The binder covers a surface of the target, a bacterial flavin reductase like domain-containing protein, that is formed by several β-strands and their neighboring loops. It is largely nonpolar, with charged residues among the hydrophobic ones. The binder is a 91-residue minibinder of three helices.

Target sequence: MARFPAGVTIVTTRSAGGTLHGFTASSFSALSLDPPLVLVCLDQGADCFPAFTAAERFVVNIATPAHAKLAMRFATKGEDKFAHGSFESDEGGHPILPDAAAVIRCELEQAIPGGDHVILIGRVHDARVGSGKPVMWYRGDFLHLGQSVT

Starting binder sequence: SILRELYNEVEAERDRVAEVARENGDTRKKPRNALALVTIFLAEVASEFVIKDLMNKYSEEENEEPIKEFQKQLKYRKKLAKKFEKELAAQ

Backbone model:
Amino acid sequence: MARFPAGVTIVTTRSAGGTLHGFTASSFSALSLDPPLVLVCLDQGADCFPAFTAAERFVVNIATPAHAKLAMRFATKGEDKFAHGSFESDEGGHPILPDAAAVIRCELEQAIPGGDHVILIGRVHDARVGSGKPVMWYRGDFLHLGQSVT
Amino acid sequence: SILRELYNEVEAERDRVAEVARENGDTRKKPRNALALVTIFLAEVASEFVIKDLMNKYSEEENEEPIKEFQKQLKYRKKLAKKFEKELAAQ
Repeated sequence: MARFPAGVTIVTTRSAGGTLHGFTASSFSALSLDPPLVLVCLDQGADCFPAFTAAERFVVNIATPAHAKLAMRFATKGEDKFAHGSFESDEGGHPILPDAAAVIRCELEQAIPGGDHVILIGRVHDARVGSGKPVMWYRGDFLHLGQSVT
Repeated sequence: SILRELYNEVEAERDRVAEVARENGDTRKKPRNALALVTIFLAEVASEFVIKDLMNKYSEEENEEPIKEFQKQLKYRKKLAKKFEKELAAQ
């Protein structure tokens, strides 16, 4: 086993002023079950860095193959990330992908510097599995369940 | 083949866990169990990719050690999933 596939996530939040922010990450990991914690890493140079380090809540959306273009948009500076109406809102106005493979809703527990990134630790208050199959990042490519290298 | 059987078992467990996680009621009451089931679901998905990669690149003889490890992990994750499912359903 030379390499392990990593899930592709679209991480979203809403700032106090109502502006929506998000980024694409393959660094998502479960950290603890008791208390229920997850982590994701964010580049300190990202435009959304101040919003996420000041956030009270954020959402981790596990992407499907249908979200490949959306994930590319959230990985690219200067994009109008929320322009195409792919997201619904929770009670607090946080963007949620309704057709995500899984959705994990978090309160920001801690933001820990880690070199040129910050580790966002989220305390989970809700988690669910959707109907879609996750897309994976493997050897520099997006891969689906049902596709293989022969 | 043993790899194909293992792949089928992992796929079935992935679907079973996903169904349980989707069908349980208010996951907000037990976020620990909800997170555990999502995590197990994602682990089964990742295992499917790795098993497919092994099937495409290596013979079963070359894969003996990884196969034993996957069998062990699948057994453990099945026990763990049933524990969290029971606790989630009892809410």

All structures and changes in binding described here are computed rather than measured. Each variant carries several swaps in the binder and is compared with the reference, the best design up to that point, beginning with the starting design.

## Variant 1: F49H, K57R

Following F49H and K57R, predicted affinity for the target decreases sharply. In the reference, F49 on helix 2 lies against target P5, M136, L143, H144 and L145, while K57 sits near the like-charged target R139. The variant has no reliable modelled binding mode. Histidine probably suits this mostly nonpolar patch less well, and arginine leaves the charge repulsion in place.

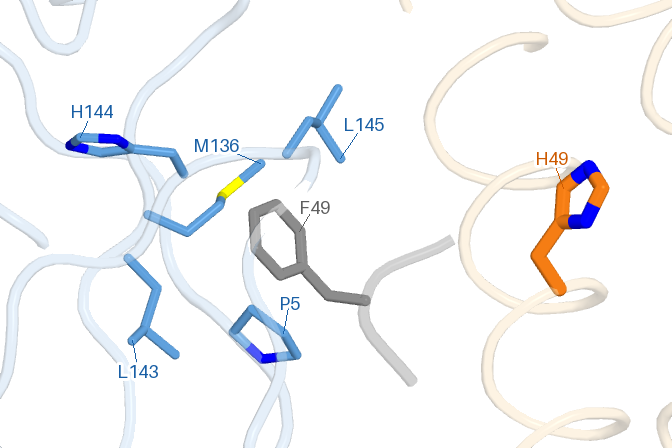
F49H, laid onto the reference pose, beside target P5, M136 and L143 to L145, with the old side chain gray, the new one orange and target residues blue. Each close-up shows one of several predicted models, with close polar atoms joined by dashes; only those that persist from model to model count as bonds in the text.

## Variant 2: A21F, T27Y, P31L, V45W

For the variant with A21F, T27Y, P31L and V45W, computed affinity declines steeply. In the reference, A21 touches target V129, T27 hydrogen-bonds to target D126, P31 meets target P36 and H125, and V45 rests on target P134, M136 and L145. Every replacement is larger, so crowding could explain why the variant cannot be placed with confidence, although no single swap can be blamed.

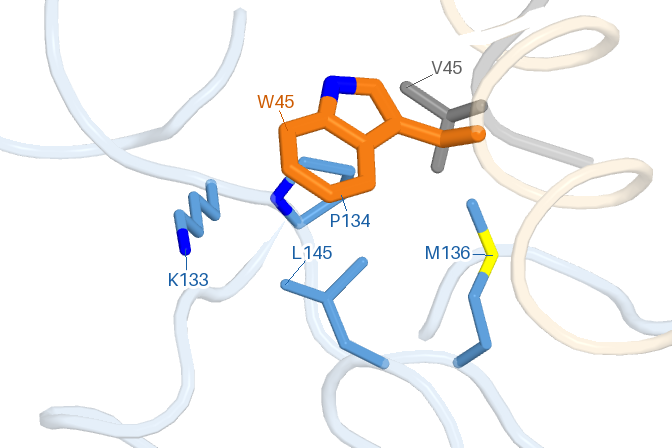
V45W with target K133, P134, M136 and L145.

## Variant 3: F41Y, I51S

Judged against the reference, the predicted hold of the F41Y, I51S variant is much looser. Both positions are on helix 2, where F41 contacts target V129 and P134 and I51 has no consistent partner on the target. The variant's placement is uncertain. A hydroxyl may fit poorly at this nonpolar contact, or serine may weaken the binder's own fold.

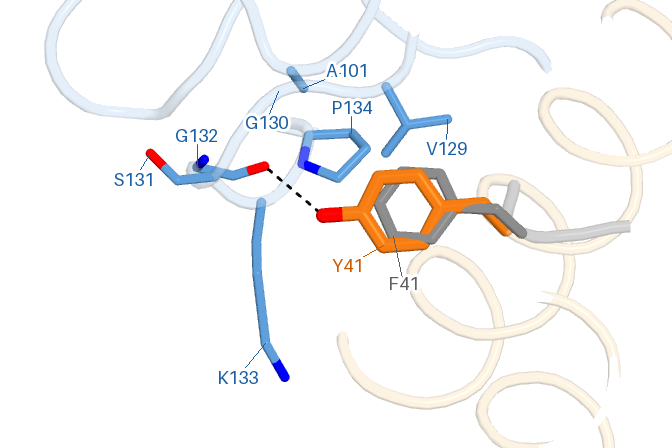
F41Y with target A101, V129 and G130 to P134.

## Variant 4: K52Q, N56F

Applied to the reference, K52Q and N56F are about neutral for predicted binding. Binder K52 and N56 only graze target G146 and S148, respectively, and neither replacement keeps a stable contact. These positions appear peripheral, so even an aromatic ring finds little to bury against. The swaps are not kept.

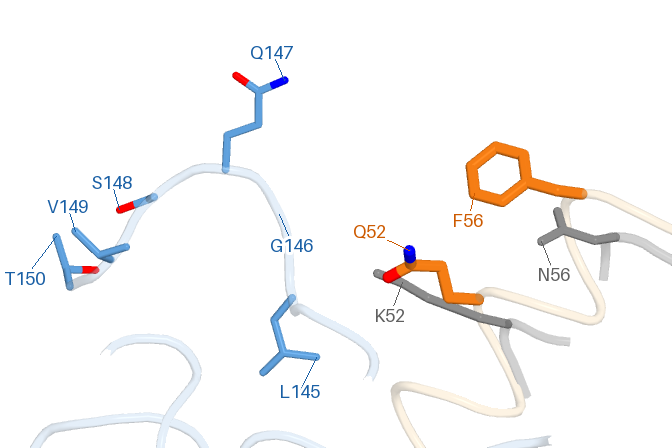
K52Q and N56F with target L145 to T150.

## Variant 5: L42Y, E48D

Modelled affinity following L42Y and E48D decreases greatly. In the reference, L42 on helix 2 sits against target I62 and P134, and E48 lies along target L145. No dependable complex emerges for the variant. Tyrosine may be too large and polar for the hydrophobic recess, while aspartate has less reach and favors a helix less than glutamate does.

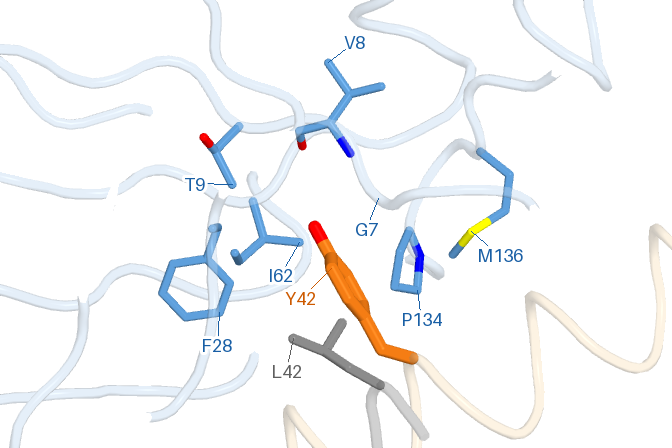
L42Y with target G7 to T9, F28, I62, P134 and M136.

## Variant 6: A34L, F49K

For the A34L, F49K variant, expected affinity declines markedly. Binder A34 normally lies against target A127, and F49 covers the patch around target P5 and M136. The variant lacks a credible bound position. Leucine may overfill a close contact, and lysine brings a charge to a surface that, as variant 1 also suggests, prefers a nonpolar ring.

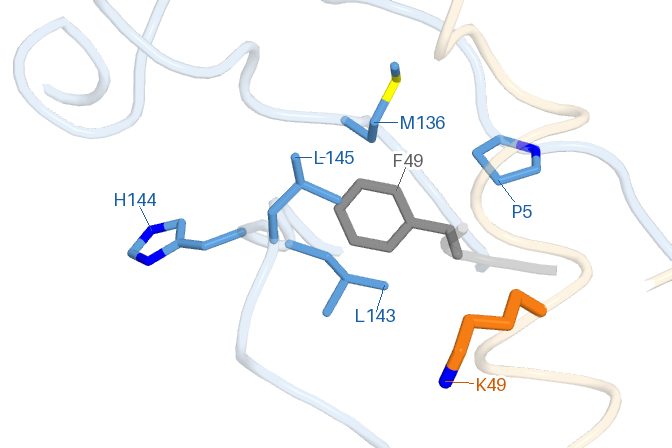
F49K, laid onto the reference pose, with target P5, M136 and L143 to L145.

## Variant 7: V38K, K52Y

Compared with the reference, the V38K, K52Y variant has a far looser predicted hold. Binder V38 nestles against target I104, A127 and R128, whereas K52 merely brushes target G146. The binding mode becomes uncertain. V38K is the likelier cause, since it puts a positive charge into a hydrophobic contact beside a target arginine, and position 52 has already tolerated glutamine.

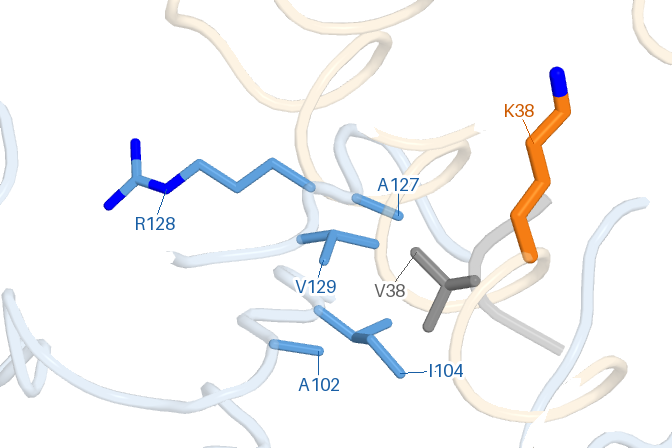
V38K, laid onto the reference pose, with target A102, I104 and A127 to V129.

## Variant 8: R22A, R32Y, A34V, L35F

Together, R22A, R32Y, A34V and L35F strongly disfavor binding in the prediction. In the reference, R22 touches target V129 and hydrogen-bonds to the backbone of target G130. R32 meets target L33, A34 meets target A127, and L35 fits among target L33, P36, V38 and V124. No reliable complex is obtained, perhaps because alanine cannot supply arginine's hydrogen bond and the bulkier residues at 34 and 35 crowd the strands.

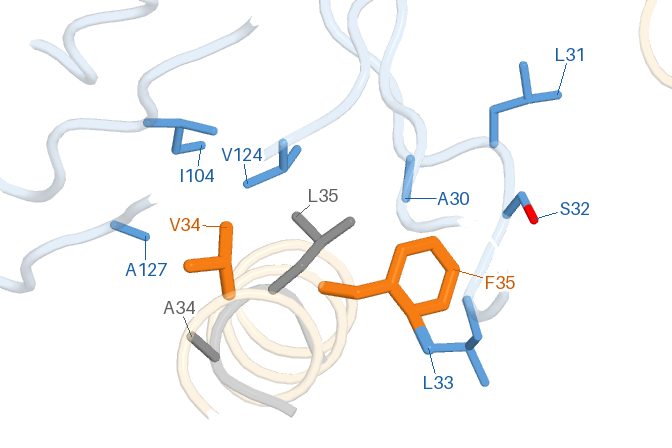
L35F and A34V with target A30 to L33, I104, V124 and A127.

## Variant 9: P31Q, N56Q

Following P31Q and N56Q, computed affinity decreases substantially. Binder P31, near the start of helix 2, contacts target P36 and H125, while N56 is at the fringe near target S148. The variant has no well-defined placement. Since position 56 has accepted phenylalanine, suspicion falls on the loss of proline, whose compact, rigid ring may both start the helix and fit the target.

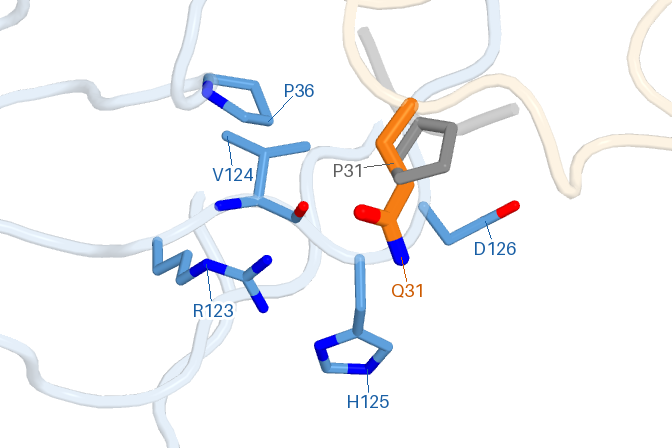
P31Q with target P36 and R123 to D126.

## Variant 10: A34L, K57M

For the A34L, K57M variant, predicted affinity declines heavily. Methionine removes the binder's positive charge near target R139, which should in principle help, yet no convincing complex forms in the model. Every enlargement of A34 so far has accompanied a large loss, suggesting little room against target A127.

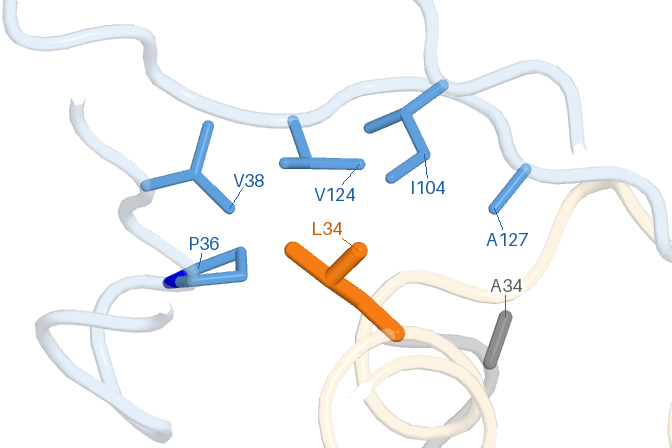
A34L with target P36, V38, I104, V124 and A127.

## Variant 11: A34L, L42A, N56F, K57L

Against the reference, the modelled hold of the variant with A34L, L42A, N56F and K57L is much looser. Its binding mode is unresolved. Alanine at 42 probably falls short of target I62 and P134, which leucine reaches, while the swaps at 56 and 57 lie at the rim. A34L again adds bulk against target A127 and might account for the loss alone.

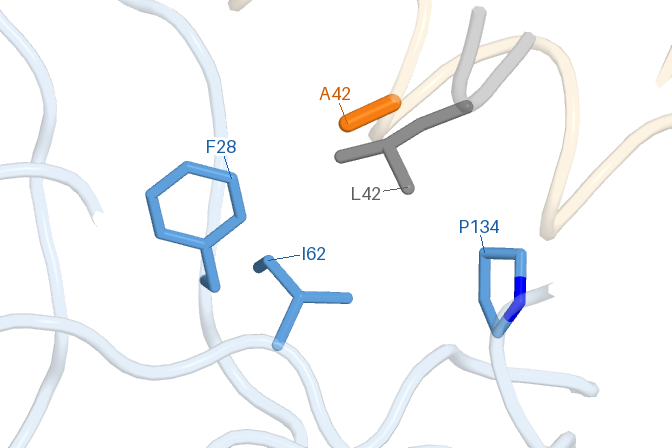
L42A with target F28, I62 and P134.

## Variant 12: A36P, V45F

Applied to the reference, A36P and V45F are predicted to disfavor binding strongly. Binder A36 contacts target L33, and V45 contacts target P134, M136 and L145. The variant cannot be positioned reliably. Proline within helix 2 removes a backbone hydrogen bond and may kink it, while phenylalanine, like tryptophan earlier, may be too large at 45.

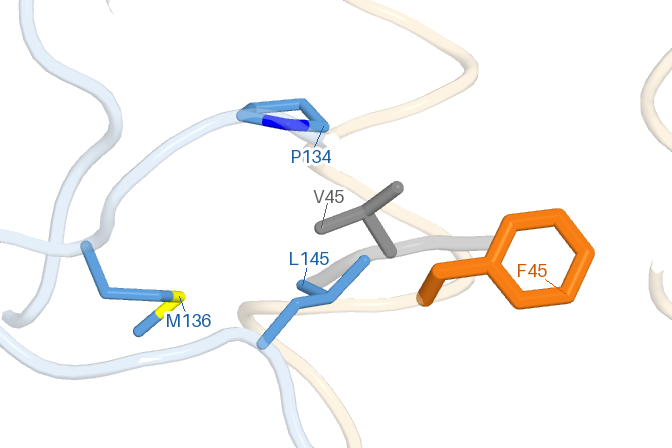
V45F with target P134, M136 and L145.

## Variant 13: Y58H, A81V

Following Y58H and A81V, predicted affinity increases. Neither position 58, in a loop, nor position 81, on helix 3, holds a lasting target contact before or after. Elsewhere, binder T27 gains contact with target R128 and binder R32 with target D34, while binder F84 leaves target L33. The contacts do not clearly explain the gain, which may come through the binder's own packing. This variant becomes the reference.

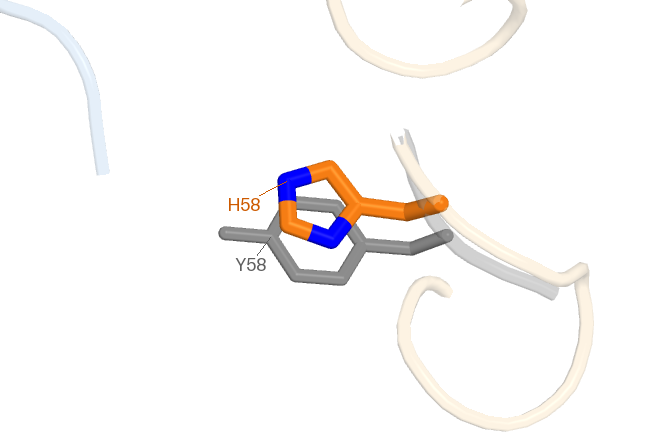
Y58H, with no target residue close enough to be drawn.

## Variant 14: A21L, T39I, L42V, V45S

For the variant with A21L, T39I, L42V and V45S, computed affinity improves. L21 on helix 1 keeps the contact with target V129. Where T39 only grazed target A30, the more hydrophobic I39 engages both F28 and A30. The other two side chains shrink: V42 only brushes target I62, P134 and M136, and S45 keeps target P134 but gives up M136.

Binder R14, L35 and F41 gain contacts with target K133, I104 and A101, respectively. The new contacts of T27 and R32 from variant 13 disappear, as does one between binder A46 and target F4. More bulk at 39 and less at 42 and 45 may seat helix 2 better, though no swap is isolated. All four are carried into the new reference.

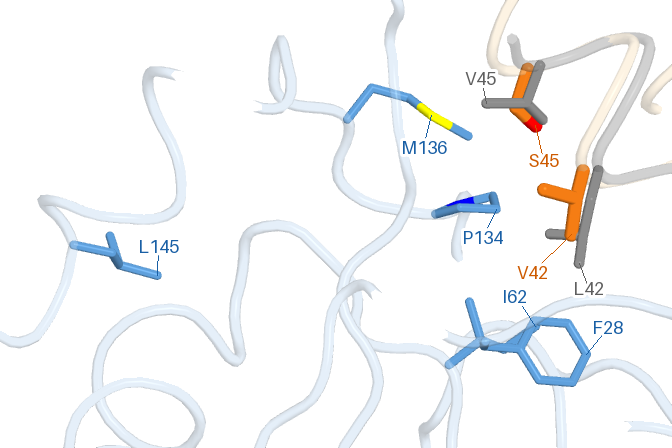
L42V and V45S with target F28, I62, P134, M136 and L145.

## Variant 15: F41Y, V42L

Judged against the reference, the predicted hold of the F41Y, V42L variant is looser. Y41 keeps target V129 and P134 and adds a hydrogen bond to the backbone of target G132, but loses A101. L42 presses on target F4, I62 and P134, where valine makes only light contact. Farther along, binder F49 loses target W137, and binder D53 loses its hydrogen bond to target Y138. The added bulk may shift helix 2, trading distant contacts for local ones.

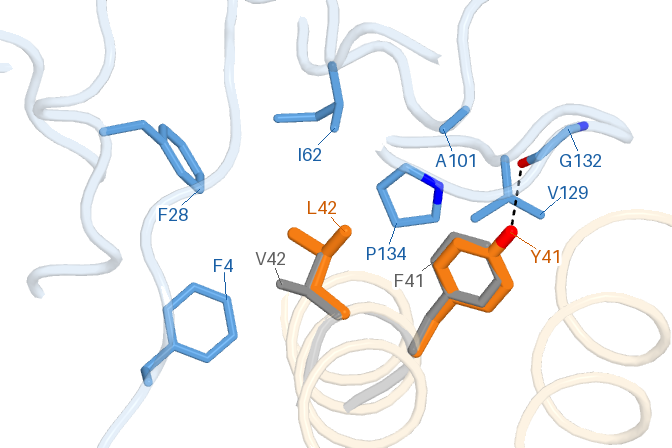
F41Y and V42L with target F4, F28, I62, A101, V129, G132 and P134.

## Variant 16: R22E, R28K, P31I, V42L

In combination, R22E, R28K, P31I and V42L strongly disfavor modelled binding. E22 lacks arginine's hydrogen bond to the backbone of target G130, and K28 lacks arginine's contact with target D126. I31 extends proline's contact with target H125 to P36 and V124, and L42 engages target F28, I62 and P134. However, binder T27 loses its hydrogen bond to target D126, while binder A34 and L35 lose target A127 and I104. The extra nonpolar contacts apparently cannot offset this loosening along the strands.

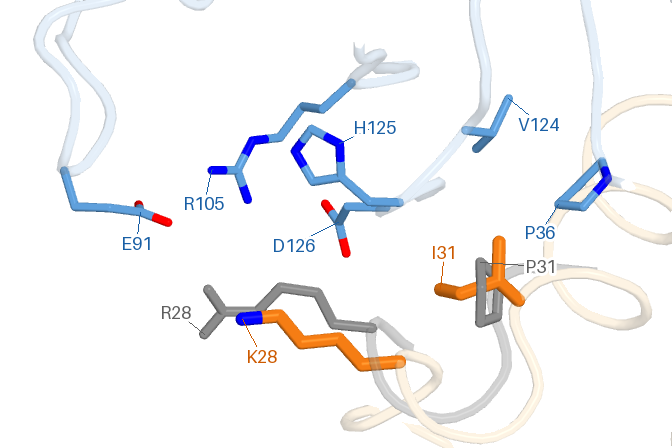
P31I and R28K with target P36, E91, R105 and V124 to D126.

## The final design

Variant 14 is the best design overall. It carries A21L, T39I, L42V, V45S, Y58H and A81V, is predicted to bind far better than the starting design, and has a confidently modelled interface.

Final binder sequence: SILRELYNEVEAERDRVAEVLRENGDTRKKPRNALALVIIFVAESASEFVIKDLMNKHSEEENEEPIKEFQKQLKYRKKLVKKFEKELAAQ

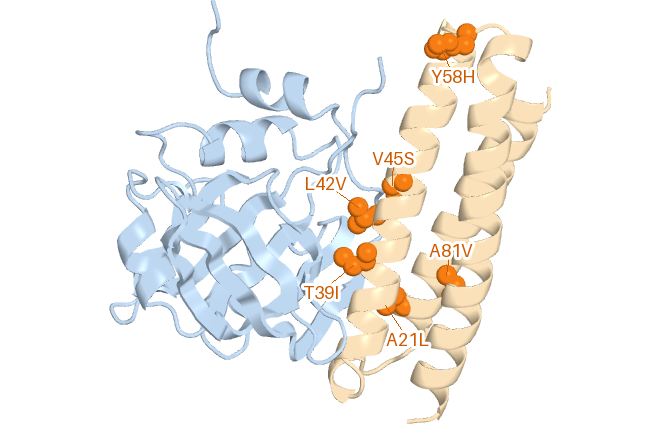
The final complex, with the target pale blue, the binder pale orange and the side chains that differ from the start as orange spheres.

## What the target wants from a binder

The predictions favor a closely fitted, mostly nonpolar helix 2, although no swap is tested alone. Aliphatic L35, V38 and I39 cover the region around target F28, A30, V38, I104 and V124. Phenylalanine suits position 41, against target A101, V129 and P134, and position 49, against target P5, M136, W137 and Y138. Between these contacts, compact residues are favored: proline at 31, alanine at 34 and 36, and, in the final combination, valine at 42 and serine at 45.

Around this core, binder L21 covers target V129, and hydrogen bonds link binder R22 to target G130, T27 to target D126 and A127, and D53 to target Y138. The predictions argue against enlarging position 34, placing aromatic rings at 42 or 45, introducing charge or polarity at 38, 41 or 49, replacing P31 or R22, and inserting proline within helix 2. An added local contact appears to be of little value when it costs others along the helix.